The target is LALA0S04e07316g1_1, from Lachancea: MAIQQDFNKRPFETEFGTDSQRKRFRSPNDAAGTSLRRKVVLPVFEPSGILALETHNKEGIQLLHTEPQDSISPQSFYKKYSLPLRKQTHFQAVLYRDSDENYLVQYNLLDRTNYLIGRKLNPDDEPSQQDENSEVVLADIPIPEETCSKQHCVIQFRNKNDQLKAYVIDLDSSNGTLLNDVALPRARYVELKNQDVIRFSTHDSDSDYFLVFTSA

The starting binder is a 93-residue miniprotein: SAQEALAAGVSPADLLLDRLRRRGMAAGAEEIERMEPADRAEFELRLQVLRVRYEKPMRRGEATEEEFMEALMSAYERFMPIYRERRRARGEQ

Predicted structure:
Amino acid sequence: MAIQQDFNKRPFETEFGTDSQRKRFRSPNDAAGTSLRRKVVLPVFEPSGILALETHNKEGIQLLHTEPQDSISPQSFYKKYSLPLRKQTHFQAVLYRDSDENYLVQYNLLDRTNYLIGRKLNPDDEPSQQDENSEVVLADIPIPEETCSKQHCVIQFRNKNDQLKAYVIDLDSSNGTLLNDVALPRARYVELKNQDVIRFSTHDSDSDYFLVFTSA
Amino acid sequence: SAQEALAAGVSPADLLLDRLRRRGMAAGAEEIERMEPADRAEFELRLQVLRVRYEKPMRRGEATEEEFMEALMSAYERFMPIYRERRRARGEQ
């Protein structure tokens, strides 16, 4: 007999909104009206320091996600608790297109505390990043789906009572996030379990890609 | 049914193991159960992708549960030679 309630019994975490109220910058292009500290994913090349953190938007990068206090990367967790390899959970996010039998990209989730999932930038936008005038935040897991928001959702790793757990949080995306075909609440953490399937729109016609989370 | 089992949290891998045993292929089921974690995770992911692809067609009546189970069996038949070759390349038995 299988337990049908696992997904429905998951606790929701409260969104981190309070810190953003203390130091606000308003950007004319920021629909949320909240100024956050920048979160920038550096390209494979080693861009120079602060210049690599700037955006083409001259008013700075608006990051929608603020990490919880108990954030930790899997790598740091294994080191903190001295876990031998056989006790280490291996986390991956695997990107598929509905029309393809094989995966497109496999992301090992090890060295970061969180992974931003967002729309893949077209090649023309990427040169702006190299010119220090980039307008966009680079997603850690880019989705080649036009209806995916640039900052769509985040996979966040947390140390909960000395246990490493992964969560997904929808960043109030334009088209919503599905977890196993159930719409996620906006801006609330939902725990990820092995083989969970994430889609980046609640509309079937807008969803040609899905991400499978694995924790083995 | 397979759809009811999936909704209740039974994995596609467990459905496959059950089908293998019911068809007298217990040795195949045991080989899957003995896979090292990385190989097992890769195989289970292939089965989960099939679940995703069959879920809507099965709800719409465009595919049957038997077609889904046959897809799982086909994935098993295709993966096992790959897995065995990888084991040989690693010097494992």

The site spans target strands bearing Tyr96, Gln195, Val197, Phe210, Val212 and Thr214, bordered by acidic residues including Asp98, Glu101 and Asp204. The binder meets it mainly through helix 4. All structures are computed, and every stated effect on binding comes from a calculated score rather than an experiment. Each trial edits the baseline, the best binder so far; edited residues are the binder's, and their contact partners are the target's.

What comes of alanine 8 to valine in helix 1, with serine 11 to valine in a loop? Neither original has a steady target contact. The pair is predicted to be neutral, and the baseline stays. Val11 only grazes Gln195, while the binder shifts and loses its links to Arg97 and Asp204.

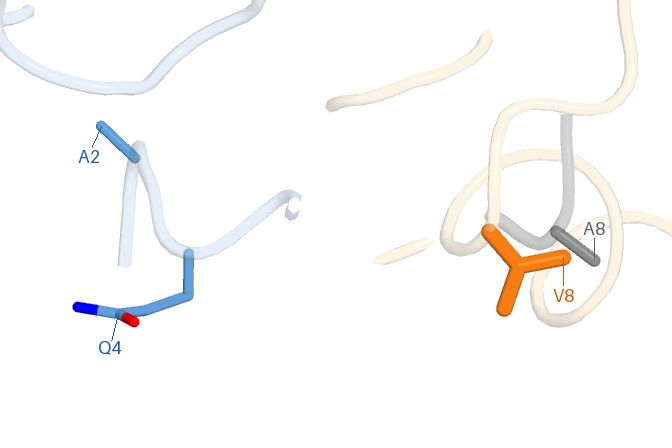
Alanine 8 to valine near target Ala2 and Gln4, with the old side chain gray, the new orange and target residues blue. Here and below, any dashes link polar atoms that lie close in one sampled model; a bond that most other predictions lack is treated as absent in the text.

How do leucine 45 to isoleucine and arginine 78 to tyrosine fare? Leu45, in helix 4, rests against Val94, Tyr96 and Val212; Arg78, in helix 5, forms a salt bridge with Glu101. The variant scores far below the baseline and has no reliable pose. Branching nearer the backbone may spoil the fit at 45, though the lost charge could also matter.

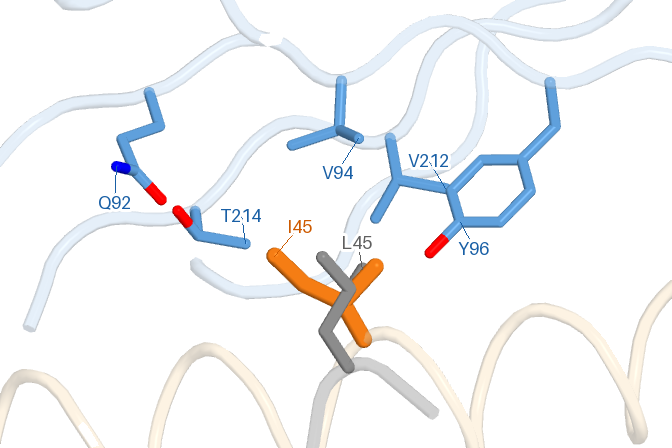
Leucine 45 to isoleucine beside target Val94, Tyr96 and Val212.

What about valine 49 to phenylalanine and valine 52 to asparagine, both in helix 4? These valines share Phe210, with Val49 also touching Tyr96 and Val52 touching Val197. The edits are predicted to be very harmful, leaving the binder's placement uncertain. A ring may crowd the first spot, and a polar amide may suit the greasy second one poorly.

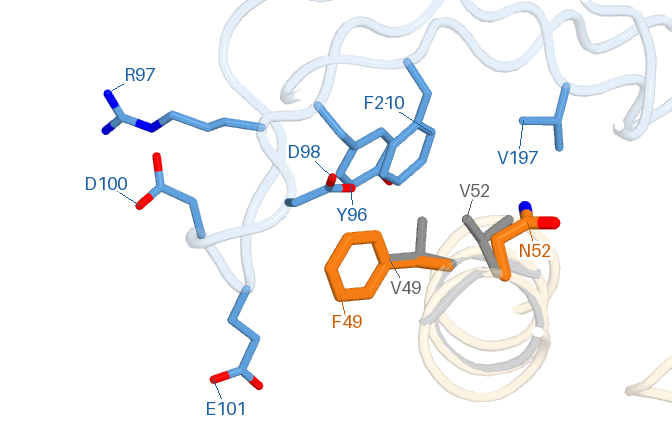
Valine 49 to phenylalanine and valine 52 to asparagine, overlaid on the earlier pose near target Tyr96, Val197 and Phe210.

What follows from alanine 7 to arginine in helix 1 and arginine 53 to isoleucine in helix 4? Ala7 has no steady partner, while Arg53 touches Glu101 and hydrogen-bonds to the backbone of Arg97 and Asp100. The variant is far superior by the score and becomes the baseline. Ile53 nestles against Asp98, Glu101 and Phe210, and Arg7 makes no lasting contact. As the pose shifts, binder Val49 and Leu50 reach Glu101, and binder Lys56 trades Asp204 for Asp98. Extending the nonpolar packing around Phe210 plausibly helps, although the edits are not tested separately.

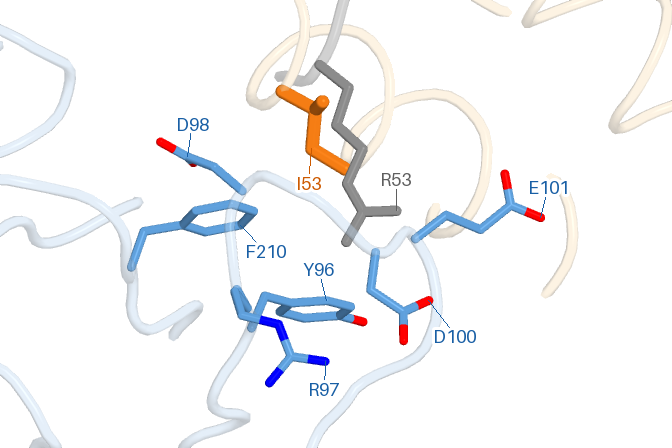
Arginine 53 to isoleucine among target Arg97, Asp98, Glu101 and Phe210.

What do glutamine 3 to arginine in helix 1 and phenylalanine 43 to leucine in helix 4 do? Neither original steadily touches the target. Together they are predicted to stabilize the complex, and both carry forward. The pose moves, but neither replacement finds a partner, so contacts do not explain the gain.

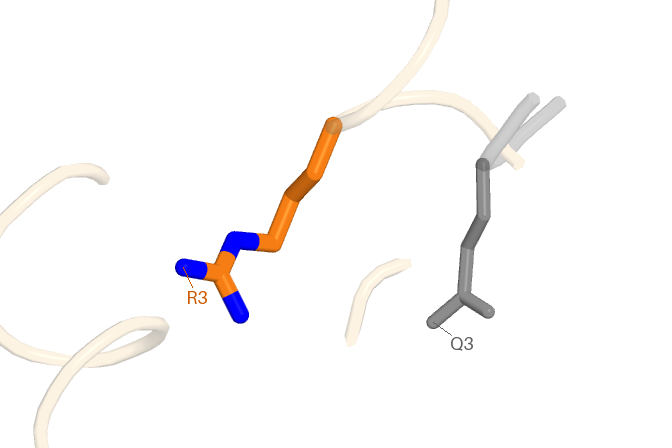
Glutamine 3 to arginine, with the old binder overlaid on the new pose and no target residue close enough to draw.

How does helix 4 take glutamine 48 to threonine and arginine 59 to tyrosine? In this baseline, Gln48 brushes Gln195 and Arg59 forms a salt bridge with Asp204. The variant scores below the baseline. Thr48 hydrogen-bonds to Gln195, but Tyr59 finds no partner, and binder Lys56 loses Asp98. Two lost charge pairs may outweigh the new bond.

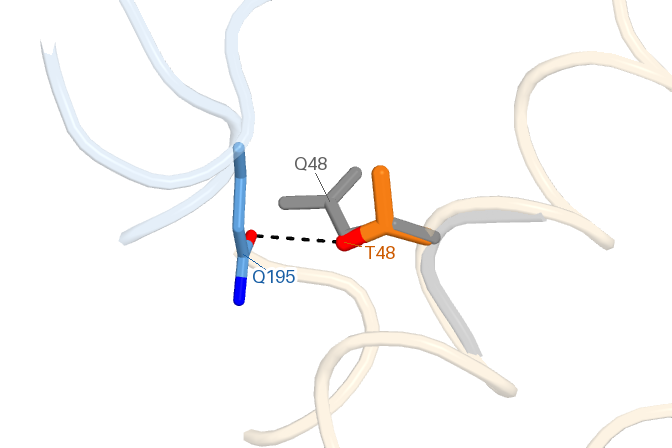
Glutamine 48 to threonine beside target Gln195, with the old binder overlaid on the new pose.

What happens with leucine 45 to tryptophan and arginine 86 to histidine? Leu45 now lies against Thr214, while Arg86 in helix 5 has no steady contact. The pair is predicted to be strongly deleterious. His86 remains unengaged, but Trp45 hydrogen-bonds to Tyr96 and touches Gln195, Val212 and Thr214. Despite the added contacts, its bulk may displace the helix.

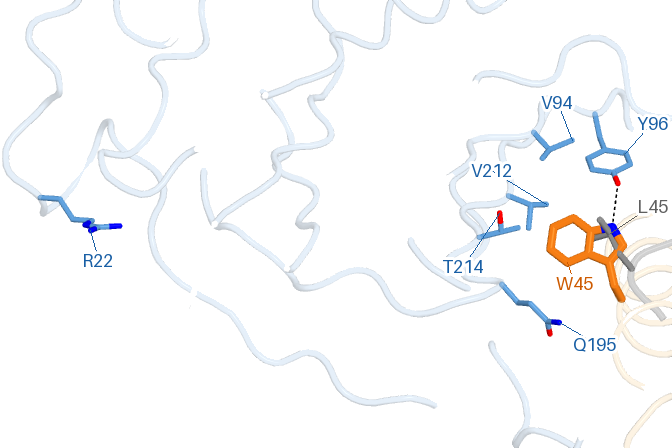
Leucine 45 to tryptophan among target Tyr96, Gln195, Val212 and Thr214.

And alanine 38 to leucine with leucine 45 to lysine, both in helix 4? Ala38 has no regular partner, and Leu45 meets Thr214. The result is far inferior by the score. Leu38 reaches His90 and Lys45 keeps Thr214, but a charge beside this largely nonpolar patch is probably costly.

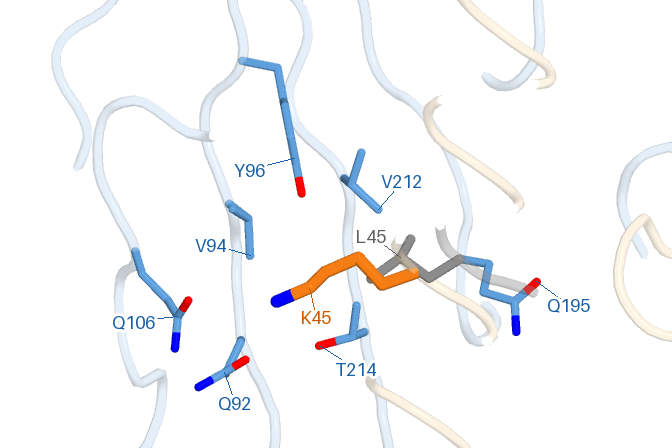
Leucine 45 to lysine near target Tyr96, Val212 and Thr214.

What is the effect of leucine 50 to phenylalanine and isoleucine 53 to tyrosine? Both helix 4 residues lean on Glu101, and Ile53 also meets Asp98 and Phe210. The edits are predicted to destabilize the complex severely, and no dependable pose emerges. Two rings may be too much for this space.

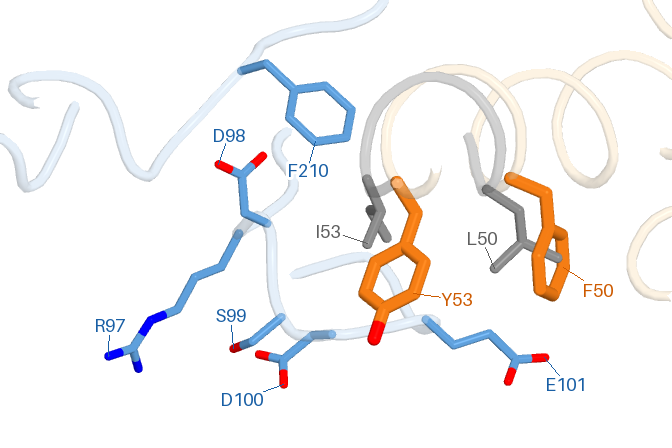
Isoleucine 53 to tyrosine and leucine 50 to phenylalanine near target Asp98, Glu101 and Phe210.

How does leucine 45 to tryptophan fare alongside arginine 90 to histidine? Leu45 touches Thr214; Arg90, in helix 5, touches nothing steadily. The variant scores far below the baseline. Trp45 repeats its earlier contacts, His90 makes none, and binder Lys56 gains a salt bridge with Asp208. Two large losses with different companion edits point toward the tryptophan.

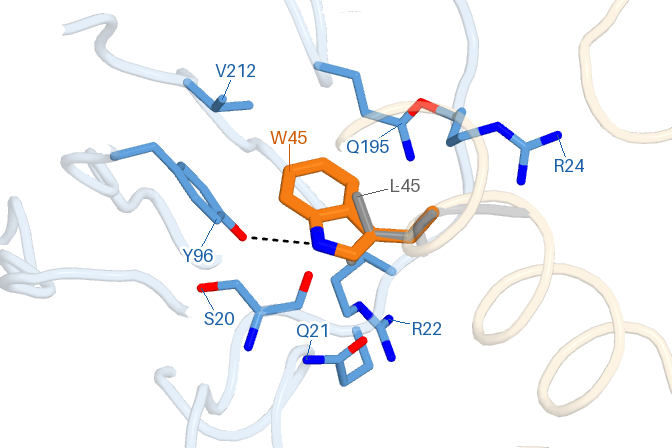
Leucine 45 to tryptophan near target Tyr96, Gln195 and Val212, with the old binder overlaid on the new pose.

What results from leucine 45 to alanine and isoleucine 53 to lysine? The originals cover Thr214 and the patch of Asp98, Glu101 and Phe210, respectively. The pair is predicted to be very harmful, and the model cannot place the binder with confidence. Alanine probably leaves a gap, and lysine, despite the nearby acids, may cover Phe210 poorly.

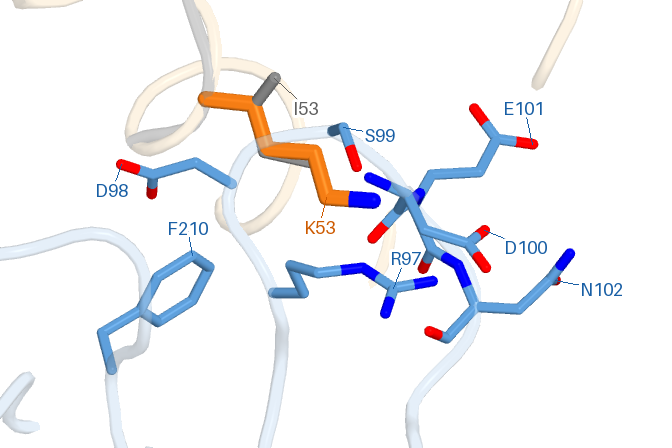
Isoleucine 53 to lysine, overlaid on the earlier pose near target Asp98, Glu101 and Phe210.

What of isoleucine 53 to aspartate with arginine 86 to glutamine? Ile53 sits against Asp98, Glu101 and Phe210, whereas Arg86 has no steady partner. The variant is far inferior by the score, with no trustworthy pose. Aspartate would likely both surrender nonpolar packing and repel the target's acids.

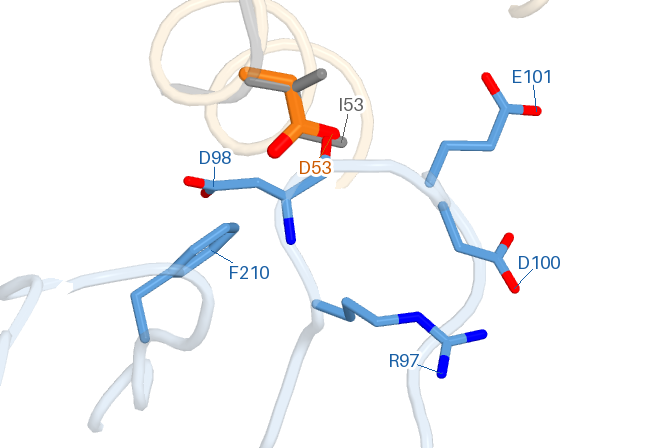
Isoleucine 53 to aspartate, overlaid on the earlier pose near target Asp98, Asp100 and Glu101.

Where do alanine 38 to leucine and glutamate 55 to tyrosine lead? Ala38 lacks a partner, and Glu55, further along helix 4, lies near the like-charged Asp181. The pair is predicted to be deleterious. Leu38 only skims Ala216, and Tyr55 skims Asp181. Removing a repulsion might be expected to help, so the contacts leave this loss unexplained.

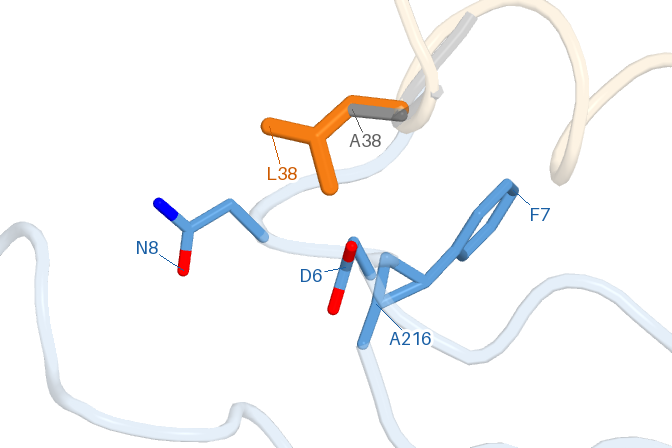
Alanine 38 to leucine near target Phe7 and Ala216, with the old binder overlaid on the new pose.

What do glutamate 44 to aspartate and proline 57 to arginine bring to helix 4? Glu44 grazes Gln195, and Pro57 has no steady contact. The edits are predicted to be beneficial and join the baseline. Asp44 still grazes Gln195, and Arg57 lightly touches Asp98 and Ser99. Binder Leu45 regains Val212, and binder Gln48 hydrogen-bonds to the Gln195 backbone. Replacing proline may let the helix seat better, and arginine suits the acidic loop, but neither edit is isolated.

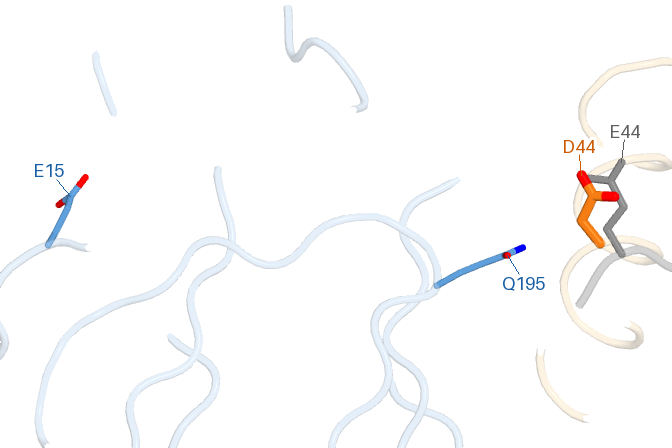
Glutamate 44 to aspartate near target Glu15 and Gln195.

How do leucine 45 to tyrosine and lysine 56 to proline turn out? Leu45 contacts Val212 and Thr214. Lys56, also in helix 4, pairs with Asp98 and hydrogen-bonds to the backbone of Asp204 and Ser207, though it sits near the positive Arg199. The variant scores far below the baseline, and its pose is unreliable. Proline cannot make those bonds and may kink the helix, while tyrosine may crowd position 45.

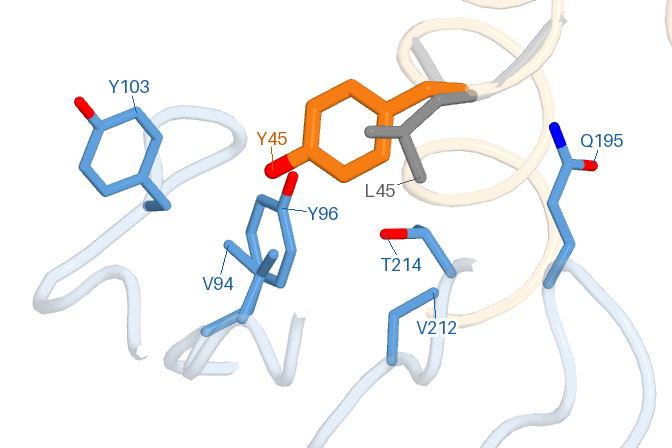
Leucine 45 to tyrosine, overlaid on the earlier pose near target Tyr96, Val212 and Thr214.

What about leucine 6 to alanine in helix 1 with valine 49 to isoleucine? Leu6 has no steady target contact; Val49 touches Tyr96, Glu101 and Phe210. The pair is predicted to destabilize the complex. Ile49 keeps both rings but loses Glu101, and although new contacts form elsewhere, binder Leu45 loses Val212 and binder Gln48 its backbone bond. The extra carbon may nudge the helix aside, or Ala6 may loosen the binder's fold.

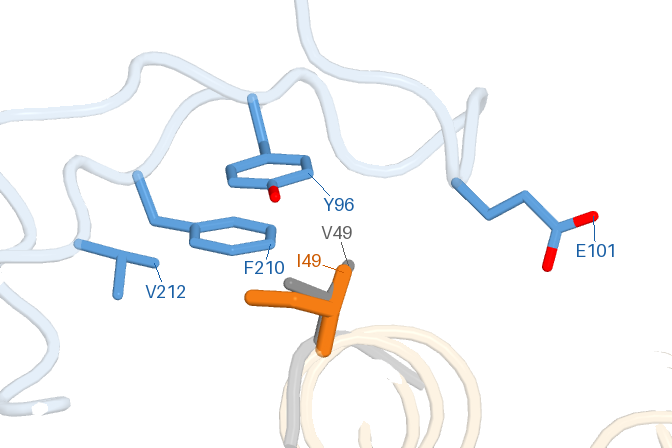
Valine 49 to isoleucine among target Tyr96, Glu101 and Phe210.

What comes of leucine 45 to asparagine and valine 52 to phenylalanine? Leu45 rests on Val212 and Thr214, and Val52 on Val197 and Phe210. The variant is far inferior by the score and yields no convincing pose. Both spots seem to need a well-fitted aliphatic side chain, which neither an amide nor a ring supplies.

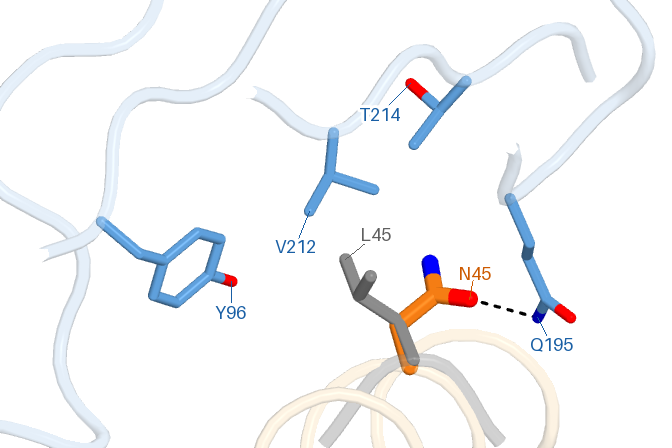
Leucine 45 to asparagine near target Tyr96, Val212 and Thr214.

How do glutamine 48 to arginine and arginine 78 to glutamate compare? Gln48 touches Val197 and bonds to the Gln195 backbone, while Arg78 pairs with Glu101. The edits are predicted to be neutral, so the baseline stands. Arg48 keeps the backbone bond and adds one to Asn180. Glu78 has no partner, but binder Arg46 now reaches Glu101. These gains may offset the lost salt bridge and reduced packing by binder Val49.

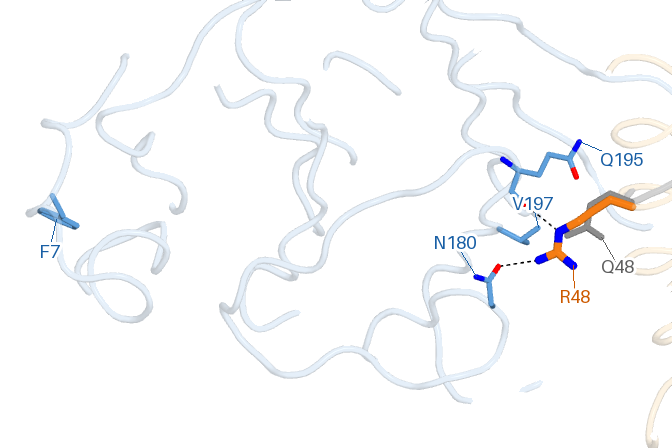
Glutamine 48 to arginine near target Asn180, Gln195 and Val197.

The best design scores far above the start and has a confidently predicted interface. It carries Arg3, Arg7, Leu43, Asp44, Ile53 and Arg57: SAREALRAGVSPADLLLDRLRRRGMAAGAEEIERMEPADRAELDLRLQVLRVIYEKRMRRGEATEEEFMEALMSAYERFMPIYRERRRARGEQ

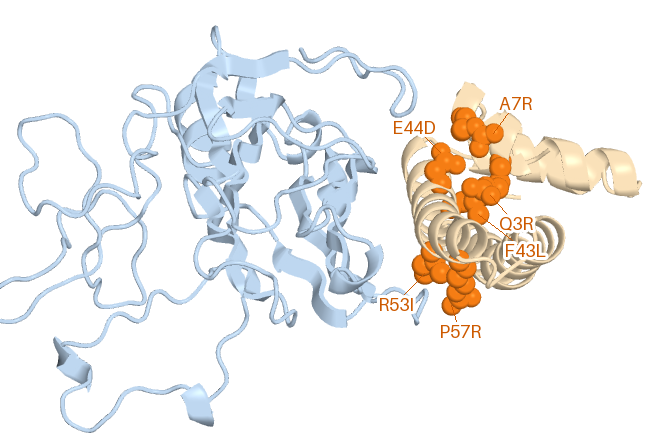
The final complex, with the target pale blue, the binder pale orange and side chains that differ from the start as orange spheres.

What, then, does this target want? The predictions favor a helix with a closely fitted aliphatic face: Leu45 against target Val212 and Thr214, Val49 and Val52 around target Tyr96, Val197 and Phe210, and Ile53 between that last ring and the acidic loop. At the rim they favor a hydrogen-bond donor at binder position 48 for target Gln195, and positive side chains at 56 and 59 for target Asp98 and Asp204. The salt bridge from binder Arg78 appears more negotiable.

Because edits come in pairs, single-position lessons remain inferences. Still, every variant replacing Leu45 or Ile53 scores far lower. The predictions argue against rings, charges and polar amides on the aliphatic face, against proline in this stretch of helix, and against assuming that more contacts make a better design.